The target is ferrous iron transport protein A from Rheinheimera.

Target sequence: MKTLWDMPRGQTAEIAAITQTLPQQIQQRLFEMGFEPGRALTCVQRGPFSGPVVVTVADCVYSLEQAIAREIHIRSS

Starting nanobody, numbered sequentially along the chain: QLQLVESGGGLVQAGGSMRLSCAASRNIGYYVMGWHRQAPGKQRELVAKIFRGIPNYADSVKGRFTISRDNTKNTVYLQMNSLKVEDTAVYYCAAREWYESAPYWGQGTQVTVSS

A model of the two together, with the target as the first chain:
Amino acid sequence: MKTLWDMPRGQTAEIAAITQTLPQQIQQRLFEMGFEPGRALTCVQRGPFSGPVVVTVADCVYSLEQAIAREIHIRSS
Amino acid sequence: QLQLVESGGGLVQAGGSMRLSCAASRNIGYYVMGWHRQAPGKQRELVAKIFRGIPNYADSVKGRFTISRDNTKNTVYLQMNSLKVEDTAVYYCAAREWYESAPYWGQGTQVTVSS
């Protein structure tokens, strides 16, 4: 299953799942930011130096490190 | 307000070692912590960062520098070995909330490597 960490710049995908390995506080914050199954997201930039991934979701822009982005599972639309 | 205070900088001979410390005013467990440096006339550059136990390094310092954190002391360290004159710079501690782009900065500490 592909993750947000694997997305190339410019690609849009749908969130399939967020794994429960992340701390509850991080999971809750992701939900508040709009990260939930069925939501579209777009990789708008990838940072040098092994990240972060810059992503848009729900009309907001966020920078997510590998430790977070690899736990957000996506599917192609 | 997150406050960051660097210490440990100074003068060292090439080939020597030095450890920088960055004390944070609150829990840093959900922050991406990093060290940047700025040499005279150059842009500030990322040297090392650490988040959830995963460090990353600039190519110019790999194998020589080690970033670590002690969450019980809210402190991040940069161990610098095999120092070169080219490592001379002001070193800044940075902390970024894991979902934000803009960091909080420390005031910086001077590291001078003499030949």
């Amino acid at each position: 299953m592909k993750t947000l960490w694997d997305m190339p710049r410019g690609q849009t995908a749908e969130i399939a799942a967020i794994t429960q390995t992340l701390p509850q506080q991080i999971q809750q914050r992701l939900f508040e930011m709009g990260f939930e199954p069925g939501r579209a997201l777009t990789c708008v930039q990838r940072g040098p130096f092994s990240g972060p991934v810059v992503v848009t979701v729900a009309d907001c822009v966020y920078s997510l490190e590998q430790a977070i982005a690899r736990e957000i599972h996506i599917r192609s639309s | 307000q997150l406050q960051l205070v660097e210490s440990g900088g100074g003068l060292v001979q090439a080939g020597g070692s030095m450890r920088l410390s960055c004390a944070a005013s609150r829990n840093i467990g959900y922050y991406v912590m990093g060290w940047h440096r700025q040499a005279p006339g150059k842009q500030r550059e990322l040297v090392a960062k650490i988040f959830r136990g995963i460090p990353n390094y600039a190519d110019s310092v790999k194998g020589r520098f080690t970033i670590s954190r002690d969450n019980t002391k809210n402190t991040v360290y940069l161990q610098m070995n095999s120092l070169k004159v080219e490592d001379t710079a002001v070193y800044y501690c940075a902390a970024r909330e894991w979902y934000e782009s803009a960091p909080y900065w420390g005031q910086g500490t001077q590291v001078t490597v003499s030949s």

All structures and binding outcomes here are computed predictions, not measurements.

## Candidate 1: N56Y/Y99K

Binder N56 only grazes target F49 and S50, while Y99, in CDR3, lies against target R29 and M33 and pairs its backbone with that of S63. For mutant N56Y/Y99K, predicted target binding is greatly diminished. No reliable complex emerges. Lysine may be unwelcome beside the positive target R29, though the two replacements cannot be separated.

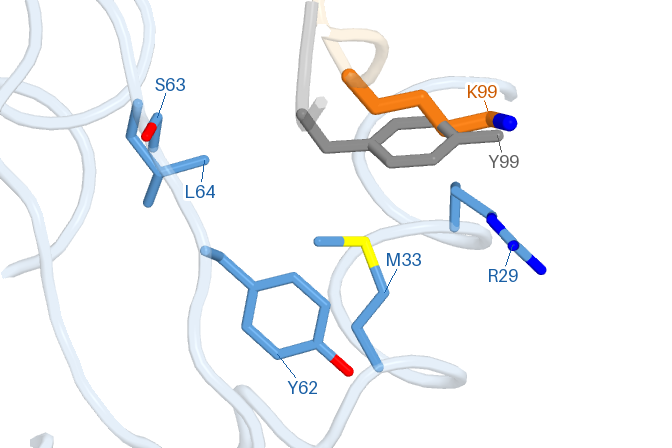
Y99K near target R29, M33 and S63, with the old side chain gray, the new one orange and target residues blue. Here and below, any dashes link polar atoms that lie close in one sampled model; the text goes by what most predictions agree on, which may be fewer bonds.

## Candidate 2: N56M/W98E

Binder N56 is peripheral, whereas W98, in CDR3, nestles among target I26, R29, L30, L64 and I68. Modelled engagement of the target by the N56M/W98E variant wanes sharply. The nanobody cannot be placed with confidence, plausibly because burying a carboxylate in this largely hydrophobic patch is costly.

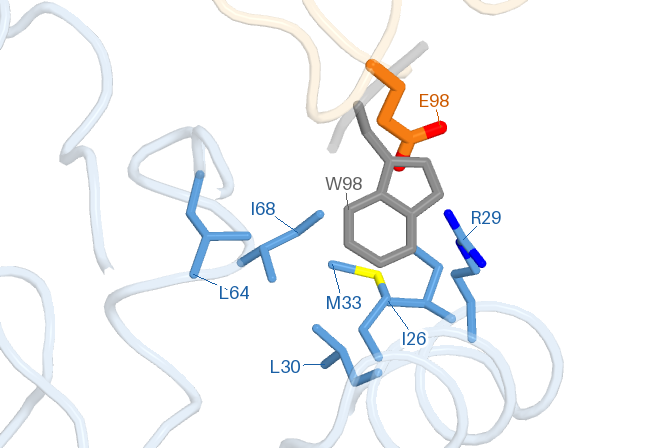
W98E among target I26, R29, L30, L64 and I68.

## Candidate 3: W98Y/Y99D

Binder W98 covers the patch around target L30 and L64, and Y99 meets target R29, M33 and S63. In this binder, W98Y/Y99D greatly reduces predicted binding. The new contacts are uncertain, but shrinking one ring and removing its neighbour probably gives up too much nonpolar surface.

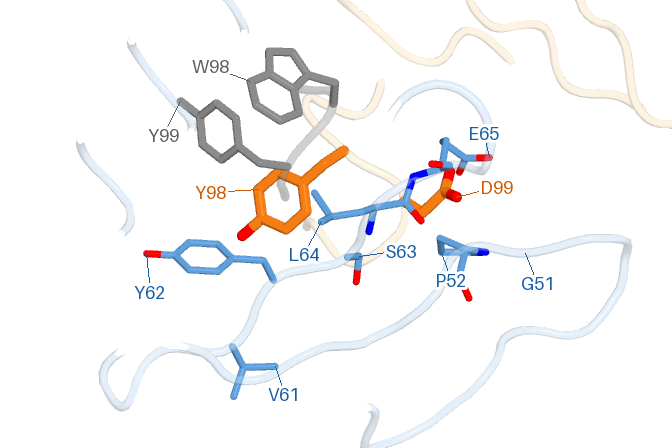
W98Y/Y99D laid onto the earlier design's pose, near target Y62, S63, L64 and E65.

## Candidate 4: E100T/S101L

In CDR3, binder E100 brushes target S63, and S101 hydrogen-bonds to it. The E100T/S101L change seems to help predicted binding, and it becomes the running best.

T100 stays marginal, but L101 rests on the target's strand residues V54, V61 and S63. Binder R96 gains a hydrogen bond to the target S63 backbone, Y99 adds one to target R29 along with contact to Y62, and Y30 leaves target P23. Leucine covering the valines is the likeliest benefit, although removing the glutamate may contribute.

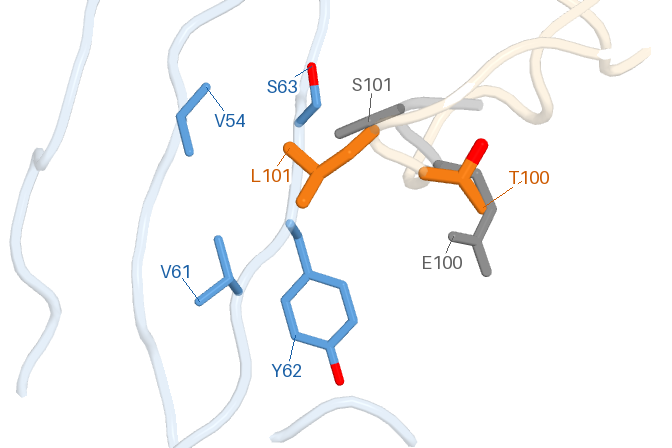
S101L and E100T beside target V54, V61 and S63.

## Candidate 5: F51R/A58I

In CDR2, binder F51 lies over target E65, A67 and I68, while A58 has no stable partner in the running best. Per the model, F51R/A58I probably lowers affinity for the target by a wide margin. No dependable pose results. Arginine could in principle pair with target E65, but it may be a poor substitute for a ring against the adjacent nonpolar residues.

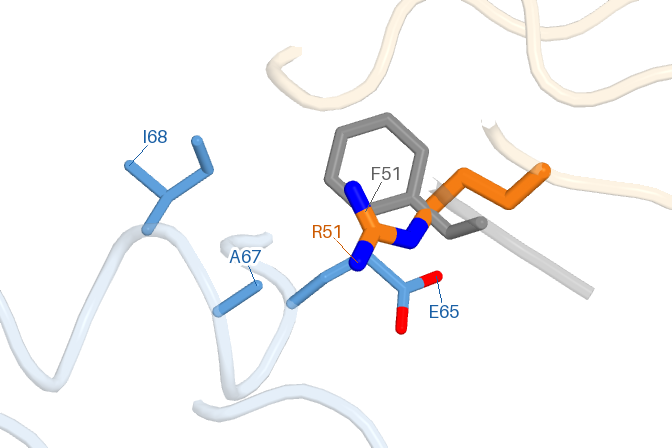
F51R beside target E65, A67 and I68.

## Candidate 6: Y30H/I54L

Binder Y30, in CDR1, leans on target Q25 and I26 and hydrogen-bonds to the former; I54, in CDR2, just reaches target R70. With Y30H/I54L in place, computed binding falls steeply.

H30 holds no lasting contact, while L54 meets target Q66. Binder Y99 gains a backbone hydrogen bond to target S63, but CDR3 loses contact with target Y62 and V54, as well as R96's bond to the S63 backbone. The smaller, more polar histidine may release the target helix, though I54L could share the blame.

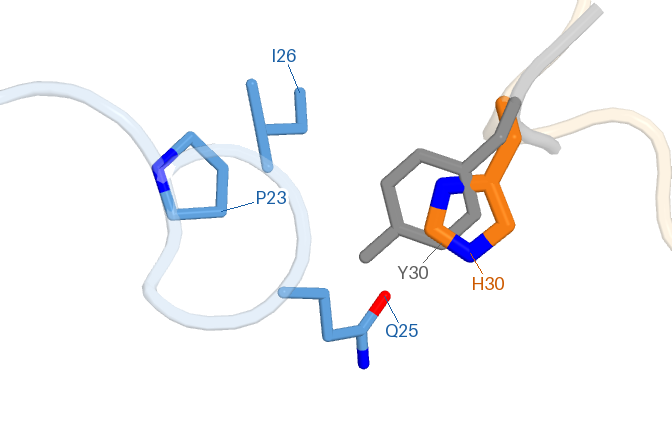
Y30H near target P23, Q25 and I26.

## Candidate 7: R96L/W98F

Binder R96, in CDR3, forms a salt bridge with target E65 and hydrogen-bonds to S63; W98 occupies the hydrophobic patch. For mutant R96L/W98F, predicted target binding is severely diminished. The complex is too uncertain to inspect. Leucine cannot supply arginine's polar bonds, and phenylalanine may underfill the patch.

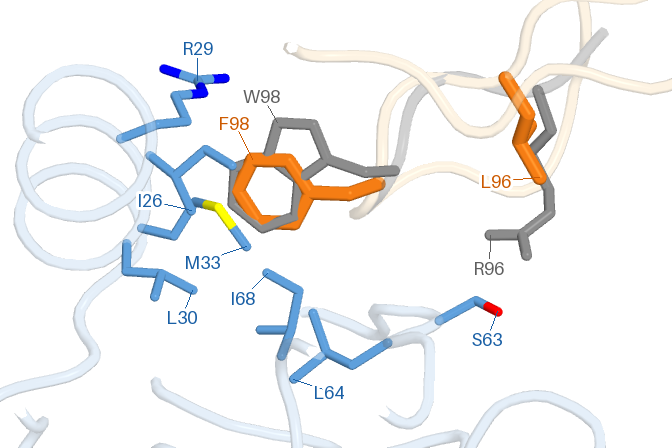
W98F and R96L near target I26, L30, S63, L64 and I68.

## Candidate 8: V32M/L101T

Binder V32, in CDR1, sits against target E65, and L101 covers target V54, V61 and S63. Predicted engagement of the target by the V32M/L101T variant wanes greatly. M32 keeps the contact with target E65, but T101 only skims target S63, and Y99 loses its hydrogen bond to target R29. Threonine is probably too short and polar to cover the valines.

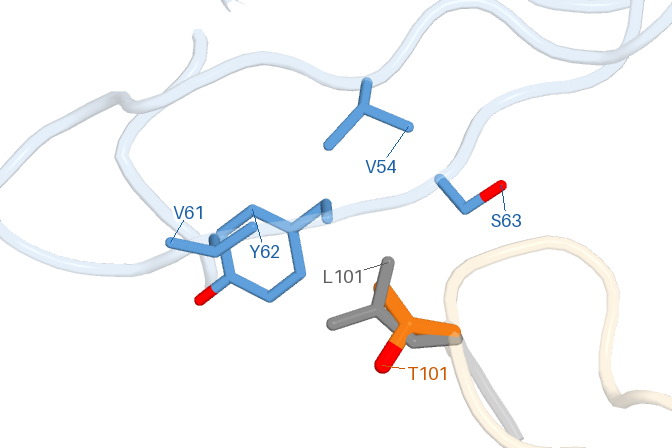
L101T beside target V54, V61 and S63.

## Candidate 9: Y99G/L101S

Binder Y99 engages target R29, M33, Y62 and the S63 backbone, while L101 lies on the target's strands. In this binder, Y99G/L101S sharply reduces modelled binding.

G99 hardly reaches target S63, S101 has no stable contact, and R96 loses its bond to the target backbone. Binder I54 picks up target A67 and W98 picks up target M33, apparently too little to offset the removal of two large side chains.

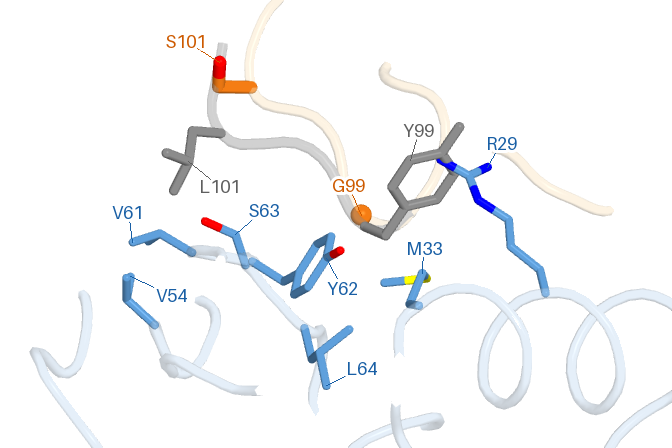
Y99G and L101S near target R29, M33, V54, V61 and Y62.

## Candidate 10: W98F/T100N

Binder W98 spans target I26, R29, L30, L64 and I68, whereas T100 merely brushes target S63. The W98F/T100N change seems to hurt predicted binding badly. As in the earlier pairing of W98F, no trustworthy complex forms. Since T100 touches so little, the result suggests that this patch needs tryptophan's larger ring system.

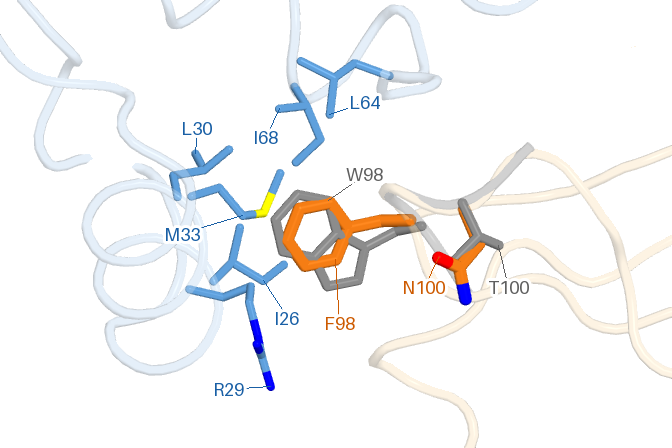
W98F and T100N with target I26, R29, L30, L64 and I68.

## Candidate 11: Y57N/Y99R

Binder Y57, in CDR2, grazes target F49; Y99 rests on target R29, M33 and Y62 and hydrogen-bonds to that arginine. Per the model, Y57N/Y99R probably lowers affinity for the target drastically. Placement is unreliable, as it is with lysine at 99, which is consistent with repulsion from target R29 or the loss of aromatic packing.

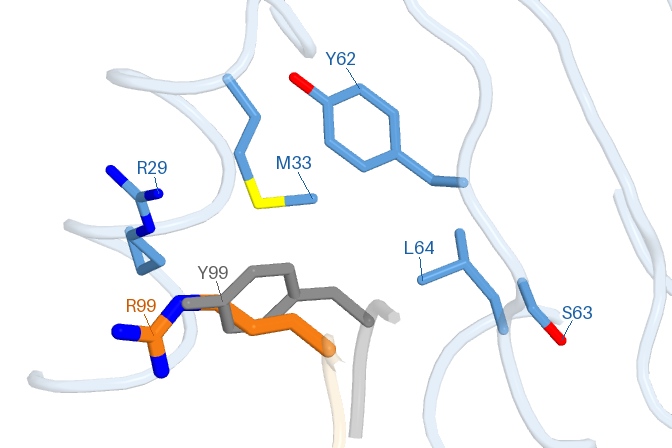
Y99R near target R29, M33 and Y62.

## Candidate 12: V32Y/F51M

Binder V32 and F51 both touch target E65, and F51 extends to target A67 and I68. With V32Y/F51M in place, expected binding falls a long way. There is no credible pose to explain why. Tyrosine may crowd the space around target E65, or flexible methionine may fit less well than a flat ring.

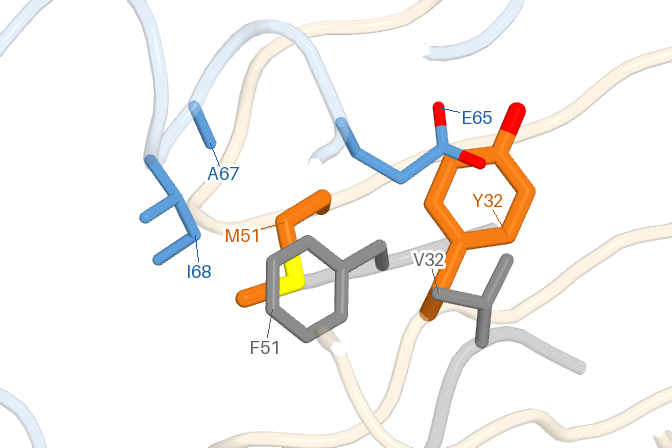
F51M and V32Y beside target E65, A67 and I68.

## Candidate 13: Y30F/Y99F

Both replacements remove a hydroxyl. Binder Y30 hydrogen-bonds to target Q25 and Y99 to target R29, and each also lies against its partner. For mutant Y30F/Y99F, predicted target binding is roughly preserved, and the running best keeps its tyrosines.

F30 contacts target P23, Q25 and I26. F99 retains target R29, M33 and the backbone pairing with S63, though not Y62. The hydrogen bonds to target Q25 and R29 vanish at little apparent cost, suggesting that the rings do most of the work.

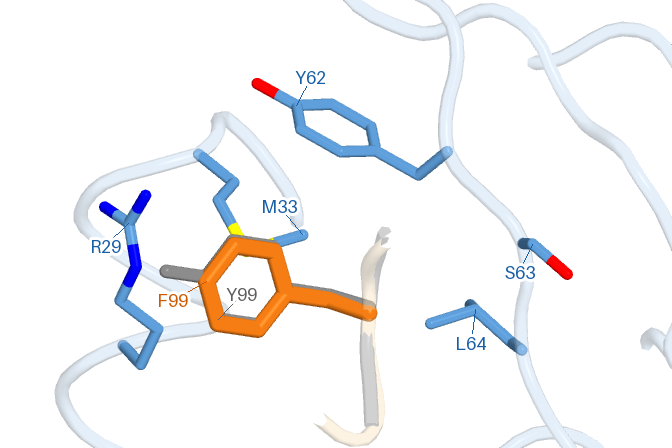
Y99F near target R29, M33, Y62 and S63.

## Candidate 14: T100S/L101K

Binder T100 skims target S63, and L101 covers target V54, V61 and S63. Computed engagement of the target by the T100S/L101K variant wanes. S100 remains marginal, K101 keeps only target S63, and Y99 loses its hydrogen bond to target R29. Lysine's aliphatic stem may preserve some packing, but its charged tip is a poor match for valines.

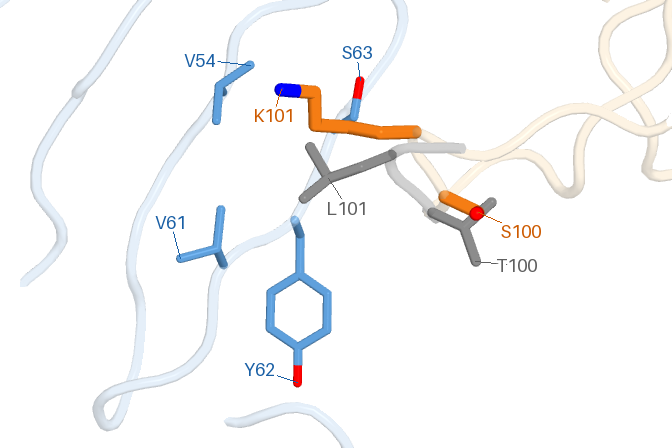
L101K and T100S beside target V54, V61 and S63.

## Candidate 15: F51E/Y57W

Binder F51 rests on target E65, A67 and I68, while Y57 lightly touches target F49. In this binder, F51E/Y57W reduces predicted binding severely. The nanobody finds no convincing position. Glutamate would remove the ring and set a negative charge beside target E65, a likely penalty whatever the tryptophan does.

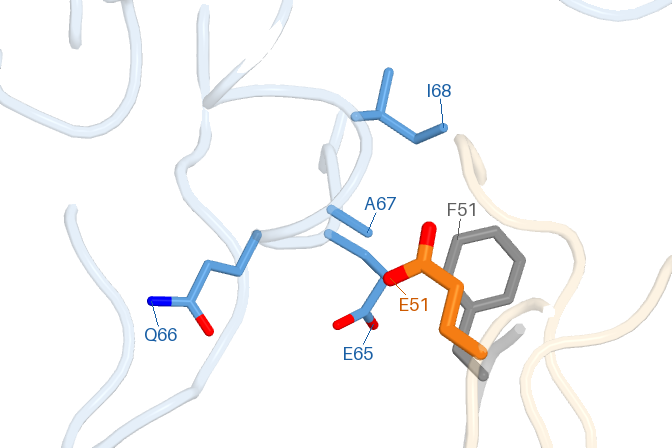
F51E near target E65, Q66, A67 and I68.

## Candidate 16: K49R/W98N

Binder K49, in CDR2, forms a salt bridge with target E65 and hydrogen-bonds to the target S50 backbone; W98 fills the hydrophobic patch. The K49R/W98N change seems to hurt modelled binding greatly. No reliable contacts can be read. Arginine keeps the charge at 49, so the small, polar asparagine is the stronger suspect.

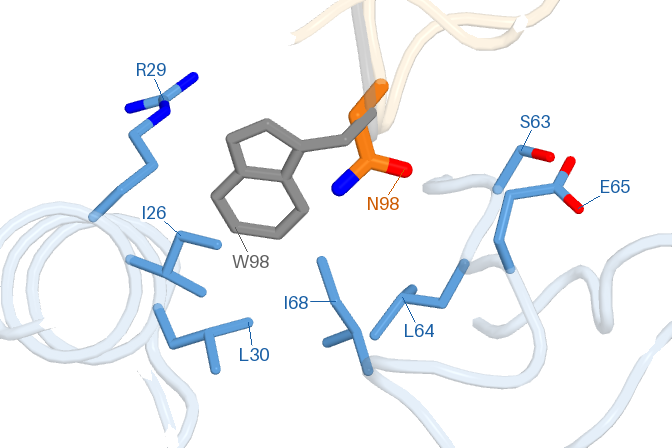
W98N among target I26, R29, L30, L64 and I68.

## Candidate 17: R52F/N56R

In CDR2, binder R52 leans on target P23, and N56 just reaches target S50. Per the model, R52F/N56R probably boosts affinity for the target, and both replacements join E100T/S101L in the running best.

F52 contacts target P23, I26 and I68, extending the nonpolar cover next to binder W98. R56 lies along target S50 and hydrogen-bonds to target Q66. Both make plausible new contacts, so neither can take sole credit.

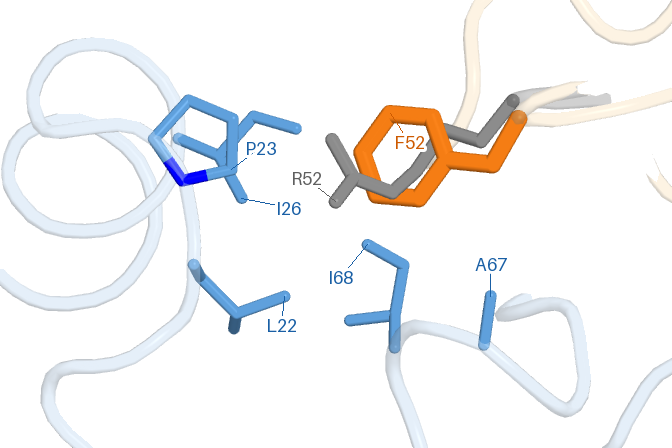
R52F beside target P23, I26 and I68.

## Candidate 18: Y99D/T100G

Binder Y99 contacts target R29, M33, Y62 and the S63 backbone, while T100 grazes target S63. With Y99D/T100G in place, predicted binding falls sharply.

D99 forms a salt bridge with target R29 and still touches M33, but loses Y62 and the backbone pairing. Binder F52 leaves target I68 and L101 leaves target V61, while binder L46 and A58 meet target F49. A complementary charge apparently cannot replace the ring, and glycine may also loosen the loop.

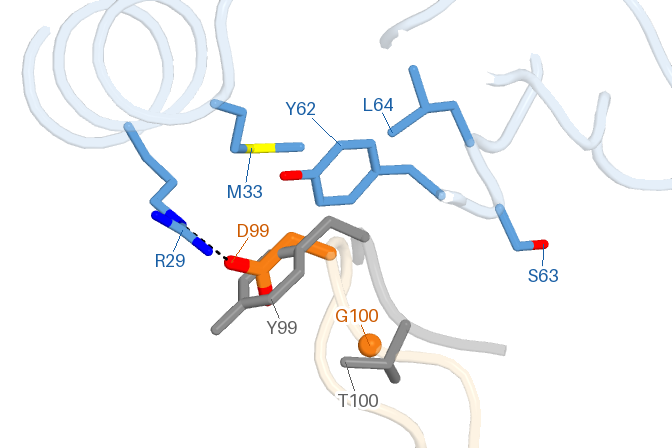
Y99D and T100G near target R29, M33, Y62 and S63.

## Candidate 19: F52P/I54L

Binder F52 covers target P23, I26 and I68, and I54 brushes target R70. For mutant F52P/I54L, predicted target binding is diminished. P52 only skims target A67, and L54 has no lasting partner. Lost aromatic packing is the likely cause, though proline may also reshape CDR2.

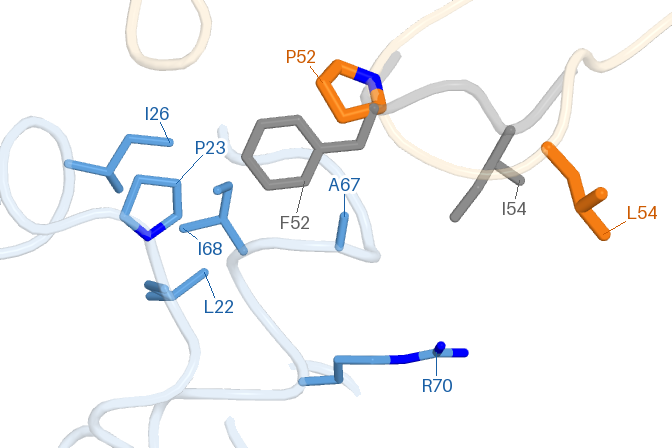
F52P and I54L near target P23, I26, A67, I68 and R70.

## The resulting design

The best design overall is candidate 17, which carries R52F/N56R/E100T/S101L. Its predicted binding is far better than that of the starting nanobody, and its interface is modelled with moderate confidence.

Final sequence: QLQLVESGGGLVQAGGSMRLSCAASRNIGYYVMGWHRQAPGKQRELVAKIFFGIPRYADSVKGRFTISRDNTKNTVYLQMNSLKVEDTAVYYCAAREWYTLAPYWGQGTQVTVSS

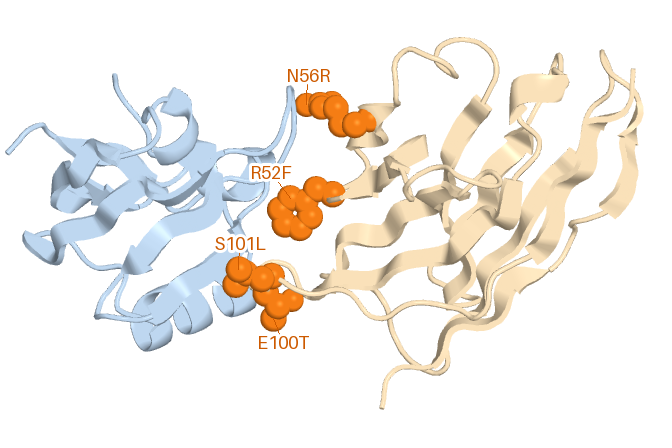
The whole final complex, with the target pale blue, the binder pale orange and side chains that differ from the start as orange spheres.

## What this target wants

The predictions favor broad nonpolar cover of the target's helices and strands, although paired replacements make each position's role an inference. The binder does best with tryptophan at 98 against target I26, R29, L30, L64 and I68, tyrosine or phenylalanine at 99 against target R29 and M33, and leucine at 101 over target V54 and V61. Aromatic rings at binder 30, 51 and 52 extend that cover across target P23, Q25, I26, A67 and I68.

The favored design also keeps polar anchors. Binder K49 and R96 pair with target E65, with the compact V32 alongside, while R96 bonds to target S63 and R56 to target Q66.

The predictions argue against smaller residues at binder 98, either charge or glycine at 99, polar residues at 101, histidine at 30, and losing the rings at 51 or 52. Trading a well-seated ring for a possible salt bridge looks like a poor bargain on this surface.